Q: What can a small binder do with a lone tryptophan in a loop, close to a greasy surface? The target is a diguanylate cyclase from Acidobacteriota, an enzyme of the family that makes the bacterial signal cyclic di-GMP. The binder is a 66-residue minibinder.

Target sequence: MAARFMSHAQRLQKPLTFMLVDVDRFREVNTRFGHLAGDVVSAEIASLLKRAMRGSDAVIRYGGDEFLVILADASQADAKIVVDRAQGCLRDWNQGGHLKGFEVSLSIGVAEWTKGVTLDEVLDAADREMYASKRAAKLVSREGQPGIRARVKAASTTAPY

Starting binder: RSKRLVKIIEALLRKLGGVGEIEEDDDDDYYIYVDVDDDQVVYIISMSPESASRLISRLREIMRLR

Predicted structure:
């Protein structure tokens, strides 16, 4: 490790961001479409996360439906770009009709590391952000954003099932 | 969740400290399998040795592993 002088200051100054990603209703994917379909979904999520990131970033799959993304040279603003790109890739995949009557969605939490924060603390922050996103999406769906729910019901009048 | 993730990252960093611990698959992805409490399968996607060195250094600084 003798030749690390040139990158030292850059490493100490570069932003670092963590993302936690959960596949929503993954158990339902397995029960409705089988475990092979669950494996396909898990692999597709890993693939789209990889396509959304740069070569310096890491994806850690630590469960069938659970991922940690480490963005080694990225601020929280940069991570939003990664999230938007991953969501776009997922939207395209869903439009391919791979799971009849089911769209895969993700719950994602992002936390940028700041000096003095432990790994446990920044991961907890990302986890809280992910659960807040999951709760907000659930409230919107249950309370029925009138436009969104009405649009879905209007579509069902043209395609009753 | 965070505590399990910390253990996974600690195990990963110990494995990456060894030369040649990274397995390459057919798509030039790098996969590292880490045994953490019977929950095995942790991998890193699209990491060059230079990028891995930078990530390892940042994570060790955060975790204070030596």
């Amino acid at each position: 490790m003798a030749a690390r002088f040139m990158s030292h200051a850059q490493r100490l100054q570069k932003p670092l961001t963590f993302m936690l990603v959960d596949v929503d209703r993954f158990r339902e994917v397995n029960t409705r479409f089988g475990h092979l379909a669950g494996d396909v979904v898990s692999a597709e999520i890993a693939s789209l996360l990889k396509r959304a990131m740069r070569g310096s970033d890491a994806v850690i799959r630590y469960g069938g439906d659970e991922f940690l993304v480490i963005l080694a040279d990225a601020s929280q603003a940069d991570a939003k770009i990664v999230v938007d790109r991953a969501q776009g890739c997922l939207r395209d995949w869903n439009q391919g009709g791979h799971l009849k009557g089911f769209e895969v969605s993700l719950s994602i939490g992002v936390a940028e590391w700041t000096k003095g924060v432990t790994l446990d603390e920044v991961l907890d922050a990302a986890d809280r952000e992910m659960y807040a996103s999951k709760r907000a999406a659930k409230l919107v769906s249950r309370e029925g954003q009138p436009g969104i729910r009405a649009r879905v019901k209007a579509a069902s009048t043209t395609a009753p099932y | 969740r965070s505590k399990r993730l910390v253990k996974i990252i600690e195990a990963l960093l110990r494995k990456l400290g060894g030369v040649g611990e990274i397995e390459e698959d057919d798509d030039d992805d790098y996969y590292i399998y880490v045994d953490v409490d019977d929950d095995q399968v942790v991998y890193i996607i699209s990491m060059s040795p230079e990028s891995a060195s930078r990530l390892i250094s940042r994570l060790r600084e955060i975790m204070r592993l030596r």

The tryptophan is the target's W113. What surrounds it, and how does the binder meet it?

A: Near W113 lie the target's F18 and L119, and I70 extends the greasy surface. The rest of the site is more polar: K50 is positive, while E66, D120, D124 and D127 are negative. In the starting binder, I62 on helix 2 packs against W113 and L119, and L59 covers F18 and I70. On helix 1, L5 and I9 add greasy contacts, and R1 just before it pairs with E66 and D127. Everything here, shapes and verdicts alike, is a model's prediction; none of it has been measured.

Q: The starting binder is the first template. What does the mutant I44L, M47K do, with one replacement in strand 2 and one in a loop?

A: I44L with M47K is predicted to be helpful, so this mutant becomes the template. I44 only grazes the target's A58 and V59, whereas L44 packs against I60. M47 rests on D57 and A58; K47 instead hydrogen-bonds to the backbone of K50 and packs against M53. A likely reason is that lysine can offer a polar contact that methionine cannot, though the two replacements share the credit.

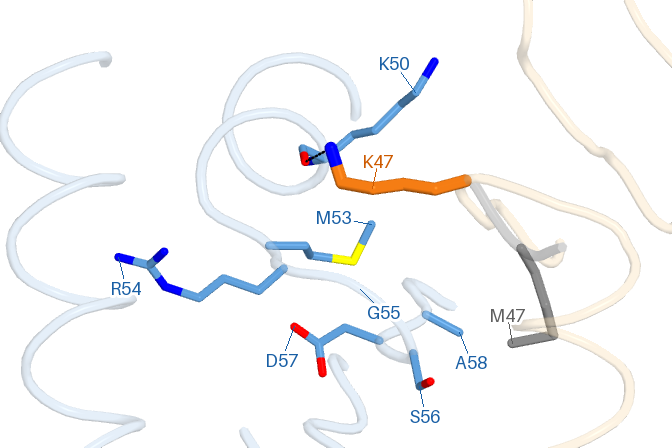
Close-up of M47K near the target's K50, M53, D57 and A58, with the old side chain gray, the new one orange and target residues blue. Each close-up shows one of several predicted models, with close polar atoms joined by dashes; the text follows the consensus of the predictions, so the two can differ.

Q: On that template, what about R1L, R4N and I45P, which touch the start of the binder, helix 1 and strand 2?

A: Together, R1L, R4N and I45P are predicted to be harmful, and the template stays. R1 loses its salt bridge with the target's D127, leaving L1 with only a slight touch there. R4 packs on Y62, but N4 has no lasting contact. I45 packs on K50 and pairs backbone to backbone with V59; P45 reaches K50, M53 and D57 without that pairing. Proline lacks the backbone hydrogen that strands normally use to pair, which may be part of the cost.

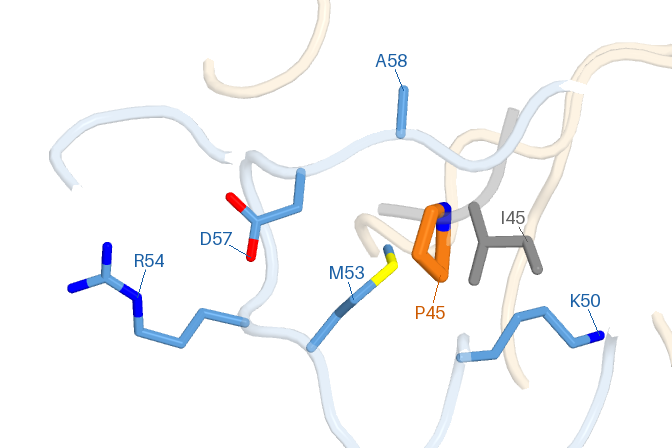
Close-up of I45P by the target's K50, M53, D57 and A58, with the old binder laid onto the new pose.

Q: And D29E with K47R, two loop replacements that each keep their charge?

A: D29E plus K47R is predicted to be harmless, making no real difference, so the template is unchanged. D29 packs on the target's K50 and forms a salt bridge with it, while E29 has no lasting contact. K47 gives up its hydrogen bond to the backbone of K50 and its packing on M53, and R47 packs on G55 instead. These losses would suggest a worse result, so the contacts don't explain the verdict.

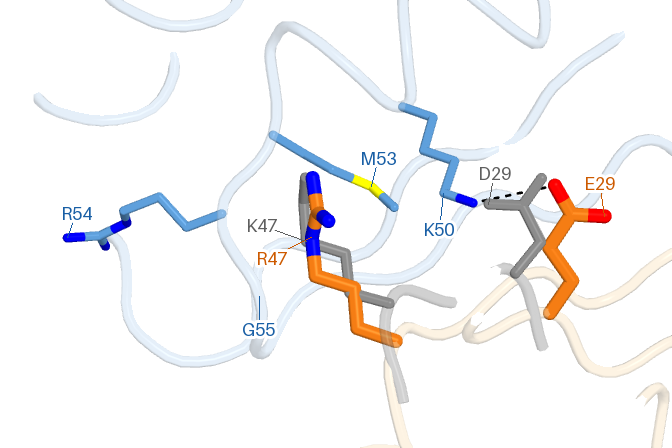
Close-up of K47R and D29E near the target's K50, M53, R54 and G55.

Q: Next comes I45W, L55I, R66E. What happens with a large aromatic in strand 2, a reshaped side chain in helix 2 and a reversed charge near the end?

A: The mutant carrying I45W, L55I and R66E is predicted to be helpful and becomes the template. W45 keeps the backbone pairing with the target's V59 and packs on K50, M53 and V59, where I45 packed on K50 alone. L55 sits on I70; I55 spreads over A58, I70 and A72. Position 66 has no lasting contact before or after. Tryptophan's larger surface probably helps, but the three replacements are not separated.

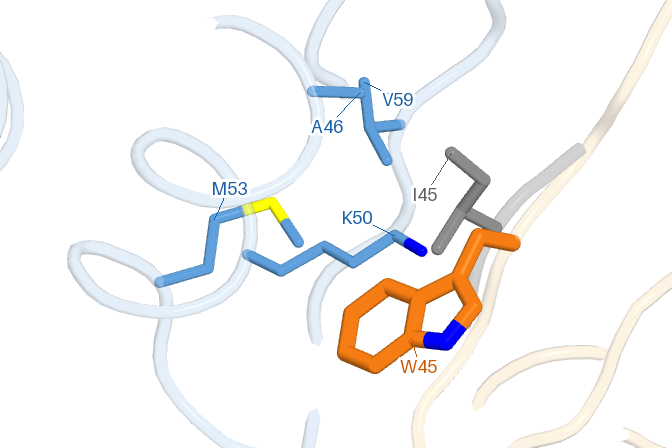
Close-up of I45W with the target's A46, K50, M53 and V59.

Q: What of K3Y, L44Q and L59R, in helix 1, strand 2 and helix 2?

A: K3Y, L44Q and L59R in combination are predicted to be very harmful; the template stays. Beforehand, K3 forms a salt bridge with the target's D120, L44 packs on I60, and L59 covers F18 and I70. Afterwards the model cannot place the binder with confidence, so there are no new contacts to read. A charged arginine facing F18 and I70 is a plausible problem, though not an isolated one.

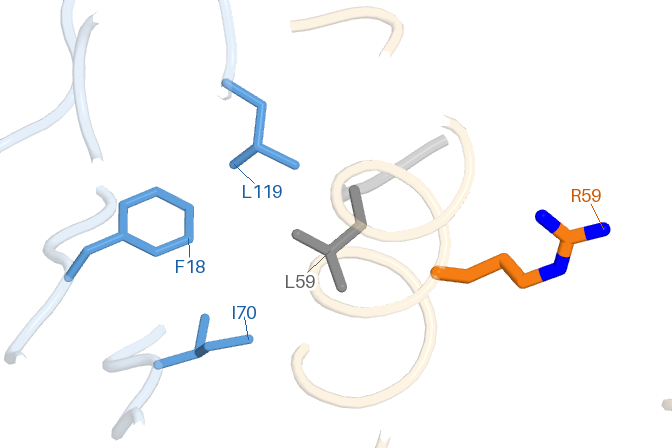
Close-up of L59R near the target's F18, I70 and L119, with the variant laid onto the template's pose.

Q: And L12M with M63I, one replacement on each helix?

A: For L12M with M63I the prediction is helpful, and the pair is carried forward in the new template. L12 has no lasting contact, while M12 packs on the target's I60. Position 63 packs on L119 as either methionine or isoleucine. L44, itself unchanged, also gains packing on A58. The extra greasy contact may contribute, but the predictions don't say which replacement matters more.

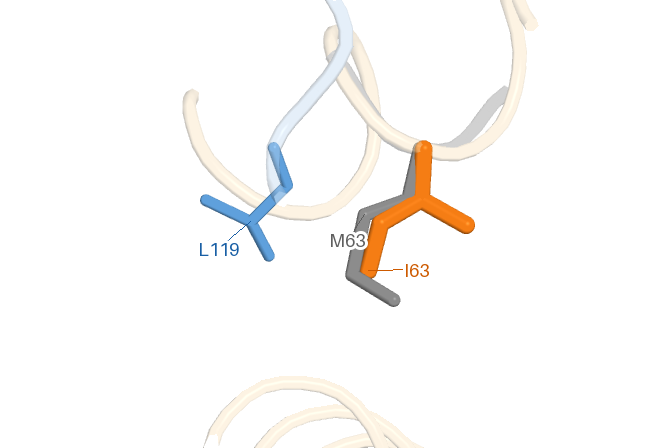
Close-up of M63I beside the target's L119.

Q: How does the template take V42A and S51A, which trim strand 2 and helix 2?

A: V42A and S51A are predicted to be harmless as a pair, with the template left as it was. V42 just grazes the target's I60 and R61; A42 packs on Y62. S51 hydrogen-bonds to the backbone of G55 and packs on S56, and A51 keeps only the packing. K47 gains a hydrogen bond to the backbone of M53, which may offset the one lost.

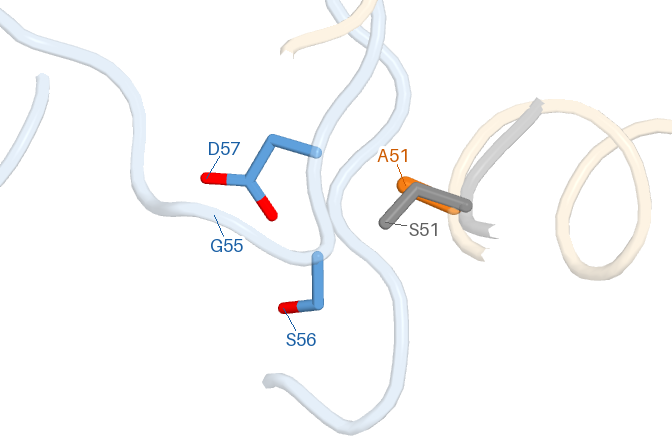
Close-up of S51A near the target's G55, S56 and D57.

Q: What if S51A comes with S2A and R58L instead?

A: S2A, S51A and R58L together are predicted to be helpful, giving a new template. S2 hydrogen-bonds to the target's D120 and packs on L123 and D124; A2 keeps just the packing. S51 again loses its bond to the backbone of G55 but stays on S56. R58 bonds to the backbone of K14 and packs on L16, whereas L58 merely grazes L16 and A72. W45 picks up A46, and I55 lets go of A72. More is lost than gained, so the contacts don't account for the improvement.

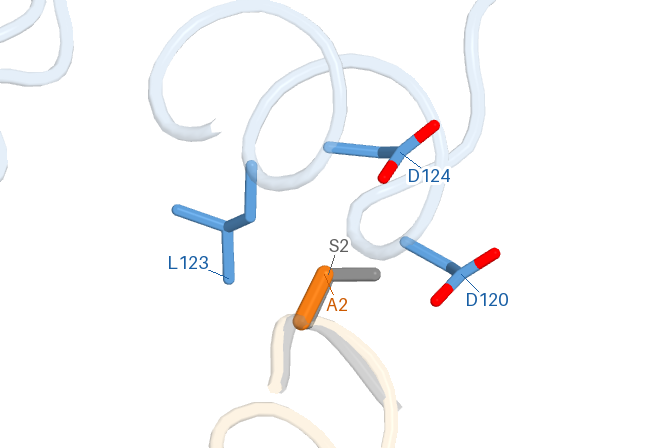
Close-up of S2A with the target's D120, L123 and D124.

Q: Consider R1V, I8F and I62F, the last of which faces W113.

A: R1V, I8F and I62F are predicted to be very harmful as a set, and the template holds. R1 forms salt bridges with the target's D22 and E66, I8 packs on Y62, and I62 packs on F18, W113 and L119. The mutant has no reliable predicted placement, so its contacts are unknown. Phenylalanine may be too bulky where isoleucine fits, though losing the charge at position 1 could matter as well.

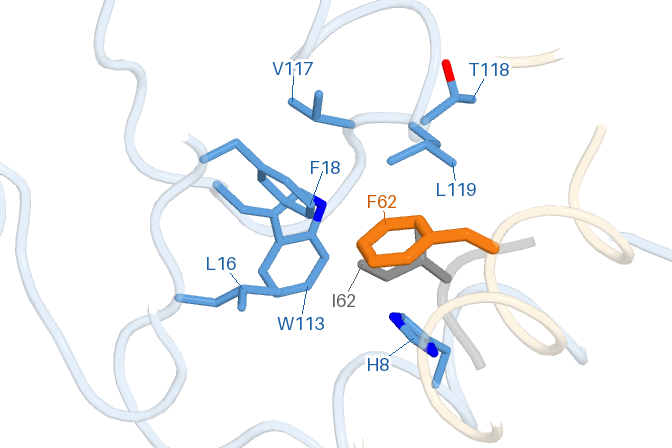
Close-up of I62F around the target's F18, W113, T118 and L119.

Q: Then R54H and I62G, both in helix 2?

A: R54H with I62G is predicted to be harmful, so the template remains. R54's salt bridge with the target's D73 becomes a hydrogen bond from H54. I62 covers F18, W113 and L119, but G62 only skims W113. Elsewhere M12 gains I60, I55 gains A72 and L58 gains L16, while W45 loses A46. Glycine has no side chain to fill the greasy patch, which is a reasonable explanation.

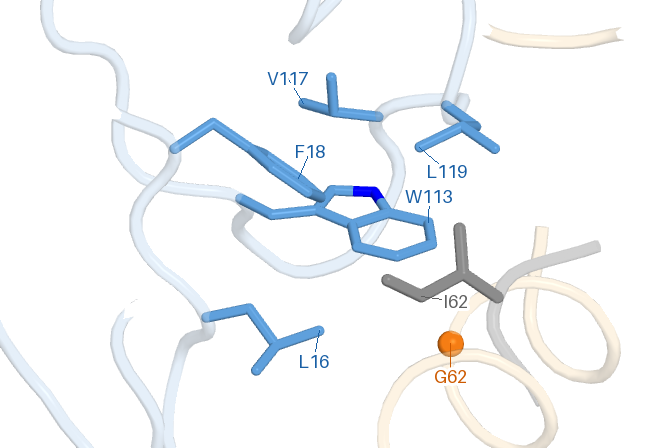
Close-up of I62G with the target's L16, F18, W113 and L119.

Q: Does D29E with K47R fare differently when I63Q joins them?

A: With I63Q added, D29E and K47R are predicted to be harmful, and the template is kept. D29 and E29 both form a salt bridge with the target's K50, and E29 also packs on it. K47 and R47 both bond to the backbone of K50; R47 keeps G55 but loses M53. I63 and Q63 both pack on L119. A polar glutamine is probably a poorer partner for leucine, but the earlier D29E, K47R pair was tried on a different template, so the blame is not certain.

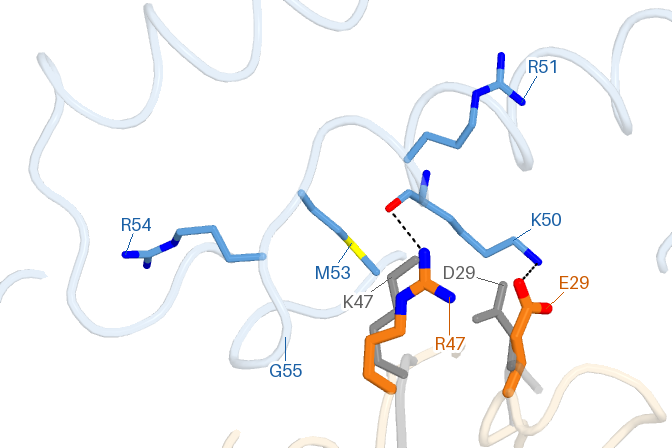
Close-up of K47R and D29E near the target's K50, M53, R54 and G55.

Q: What about R1I and I63F?

A: R1I and I63F are predicted to be very harmful together; the template does not change. R1 gives up its salt bridges with the target's D22 and E66, and I1 packs on D127. I63 packs on L119, but F63 makes no lasting contact. M12 gains I60 and W45 gains M53, while Y43 loses its packing on R61, L44 loses A58 and W45 loses A46. Isoleucine cannot replace arginine's charge, which may explain part of the drop.

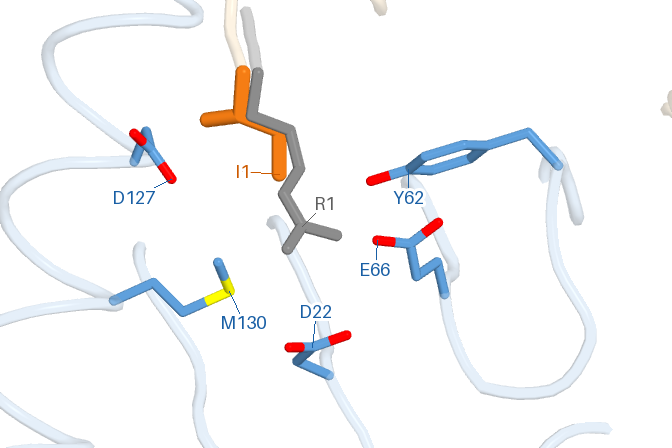
Close-up of R1I near the target's D22, Y62, E66 and D127.

Q: And Y43D, W45E, I55V, with two acids in strand 2 and a smaller side chain in helix 2?

A: Y43D, W45E and I55V are predicted to be very harmful in combination, so the template stands. Y43 pairs with the target's R61 through the backbone and packs on it; D43 only grazes V59 and I60. W45 packs on A46, K50, V59 and R61. E45 keeps the backbone pairing with V59 and gains a salt bridge with K50, but packs on K50 alone. Position 55 touches A58 and I70 either way. The new charge pair probably does not repay the lost aromatic surface.

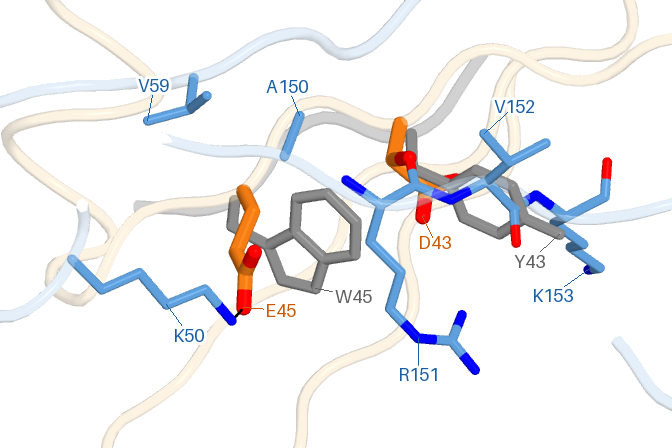
Close-up of W45E and Y43D by the target's K50, V59, R151 and K153, with the old binder laid onto the new pose.

Q: Try V42S, A51S and I55V.

A: The V42S, A51S, I55V mutant is predicted to be harmful, and the template is retained. The replaced positions change little: V42 grazes the target's I60 and R61, S42 grazes R61 and Y62, position 51 stays on S56, and position 55 stays on A58 and I70. Elsewhere, W45 loses A46 and R61, and K47 loses its bond to the backbone of K50. R1 gains M130, R4 gains a bond to the backbone of Y62, and M12 gains I60. The contacts don't show which replacement is at fault.

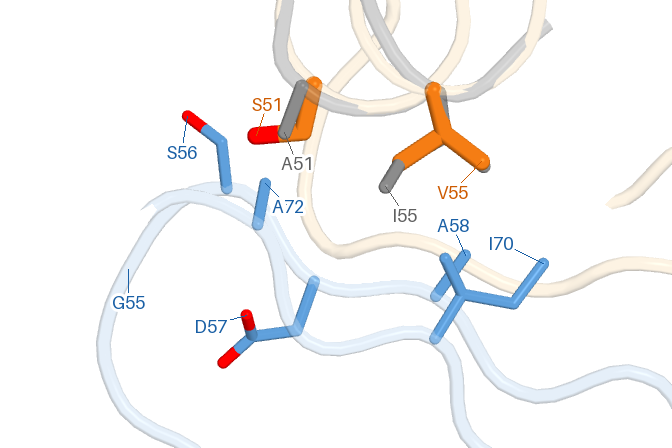
Close-up of I55V and A51S near the target's S56, A58, I70 and A72.

Q: What do two glutamates do, as R1E and L59E?

A: R1E and L59E are predicted to be very harmful as a pair, leaving the template in place. R1 forms salt bridges with the target's D22 and E66, and L59 packs on F18 and I70. The mutant's placement is too uncertain to read contacts from. Negative charge probably suits neither spot, one being acidic and the other greasy.

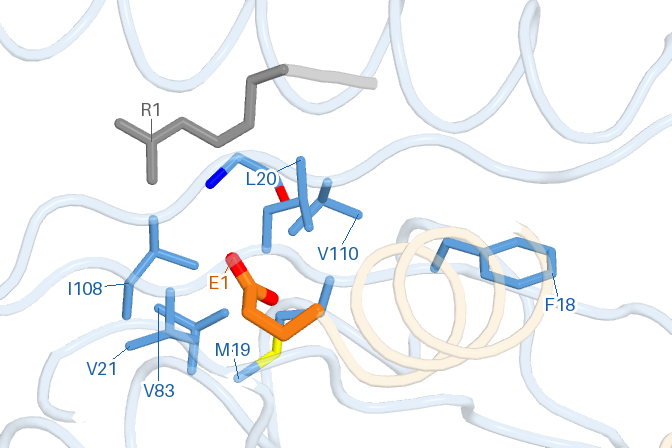
Close-up of R1E, with the target's F18, L20, V83 and I108 drawn and the variant laid onto the template's pose.

Q: And V42A with R54H?

A: V42A combined with R54H is predicted to be harmful, and the template persists. V42 grazes the target's I60 and R61, while A42 packs on Y62. R54 has a salt bridge with D73; H54 just grazes A72. M12 gains I60, W45 gains M53 and S46 gains A58, but W45 loses A46 and R61. With gains and losses this mixed, the contacts don't settle the cause.

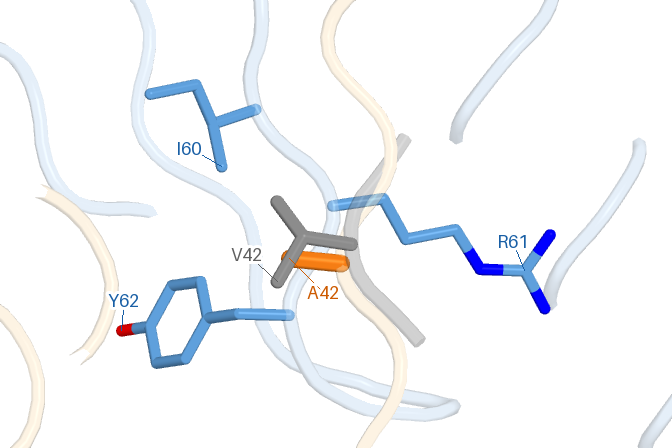
Close-up of V42A by the target's I60, R61 and Y62.

Q: What about D29N, S46V and R54H?

A: D29N, S46V and R54H are predicted to be helpful together, and they enter the template. D29 has a salt bridge with the target's K50, while N29 packs on it. S46 grazes M53, D57 and A58; V46 packs firmly on A58. H54 again swaps the D73 salt bridge for a slight touch on A72. L44 loses A58, and A51 loses S56. Valine's greasy side chain is a natural match for alanine, a possible reason for the gain.

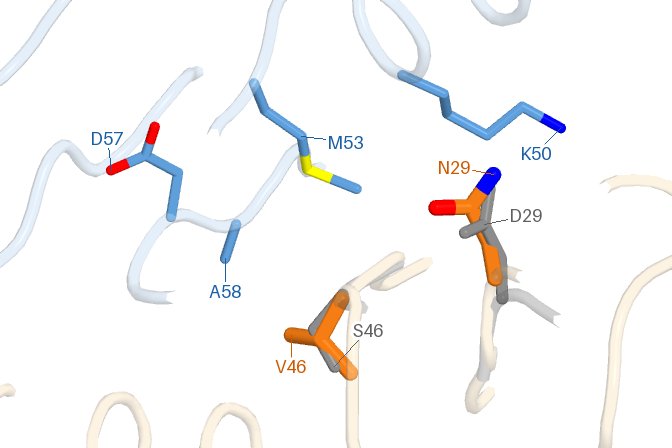
Close-up of S46V and D29N near the target's K50, M53, D57 and A58.

Q: Which design stands at the end?

A: That last mutant is the overall best, predicted to be far better than the starting binder.

Final binder: RAKRLVKIIEAMLRKLGGVGEIEEDDDDNYYIYVDVDDDQVVYLWVKSPEAASHIISLLREIIRLE

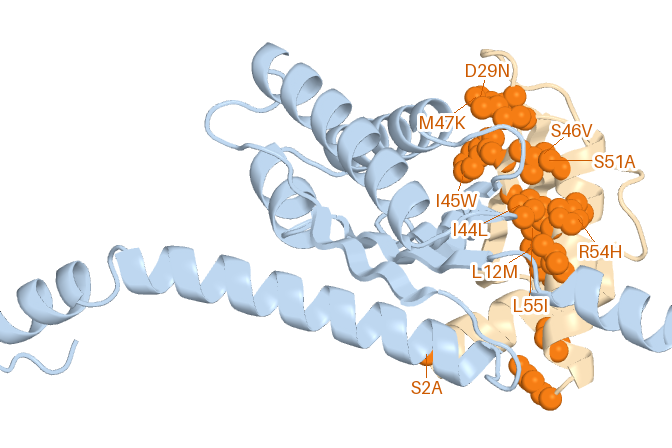
The whole final complex, with the target pale blue, the binder pale orange and the side chains that differ from the start as orange spheres.

Q: So what does this target want from a binder?

A: The predictions favor a greasy core on helix 2. Leucine at 59 covers the target's F18 and I70, and isoleucine at 62 covers F18, W113 and L119. Charge at 59, or phenylalanine or glycine at 62, appears only in harmful mutants. Isoleucine also looks best at 63, against L119, where glutamine and phenylalanine both come with losses.

Along strand 2, they favor leucine at 44, tyrosine at 43 and a broad tryptophan at 45 that keeps its backbone pairing with V59. Proline and glutamate at 45 both sit in harmful mutants. Valine at 46 suits A58, and lysine at 47 suits the backbone of K50.

Arginine at position 1 deserves caution. It is absent from the final design's listed contacts, yet leucine, valine, isoleucine and glutamate there all belong to harmful mutants. Some positions look forgiving or dependent on their partners: 29 accepts asparagine, 51 accepts alanine, and histidine at 54 appears in both harmful and helpful company. Since every mutant combines replacements, these are leanings, not proofs.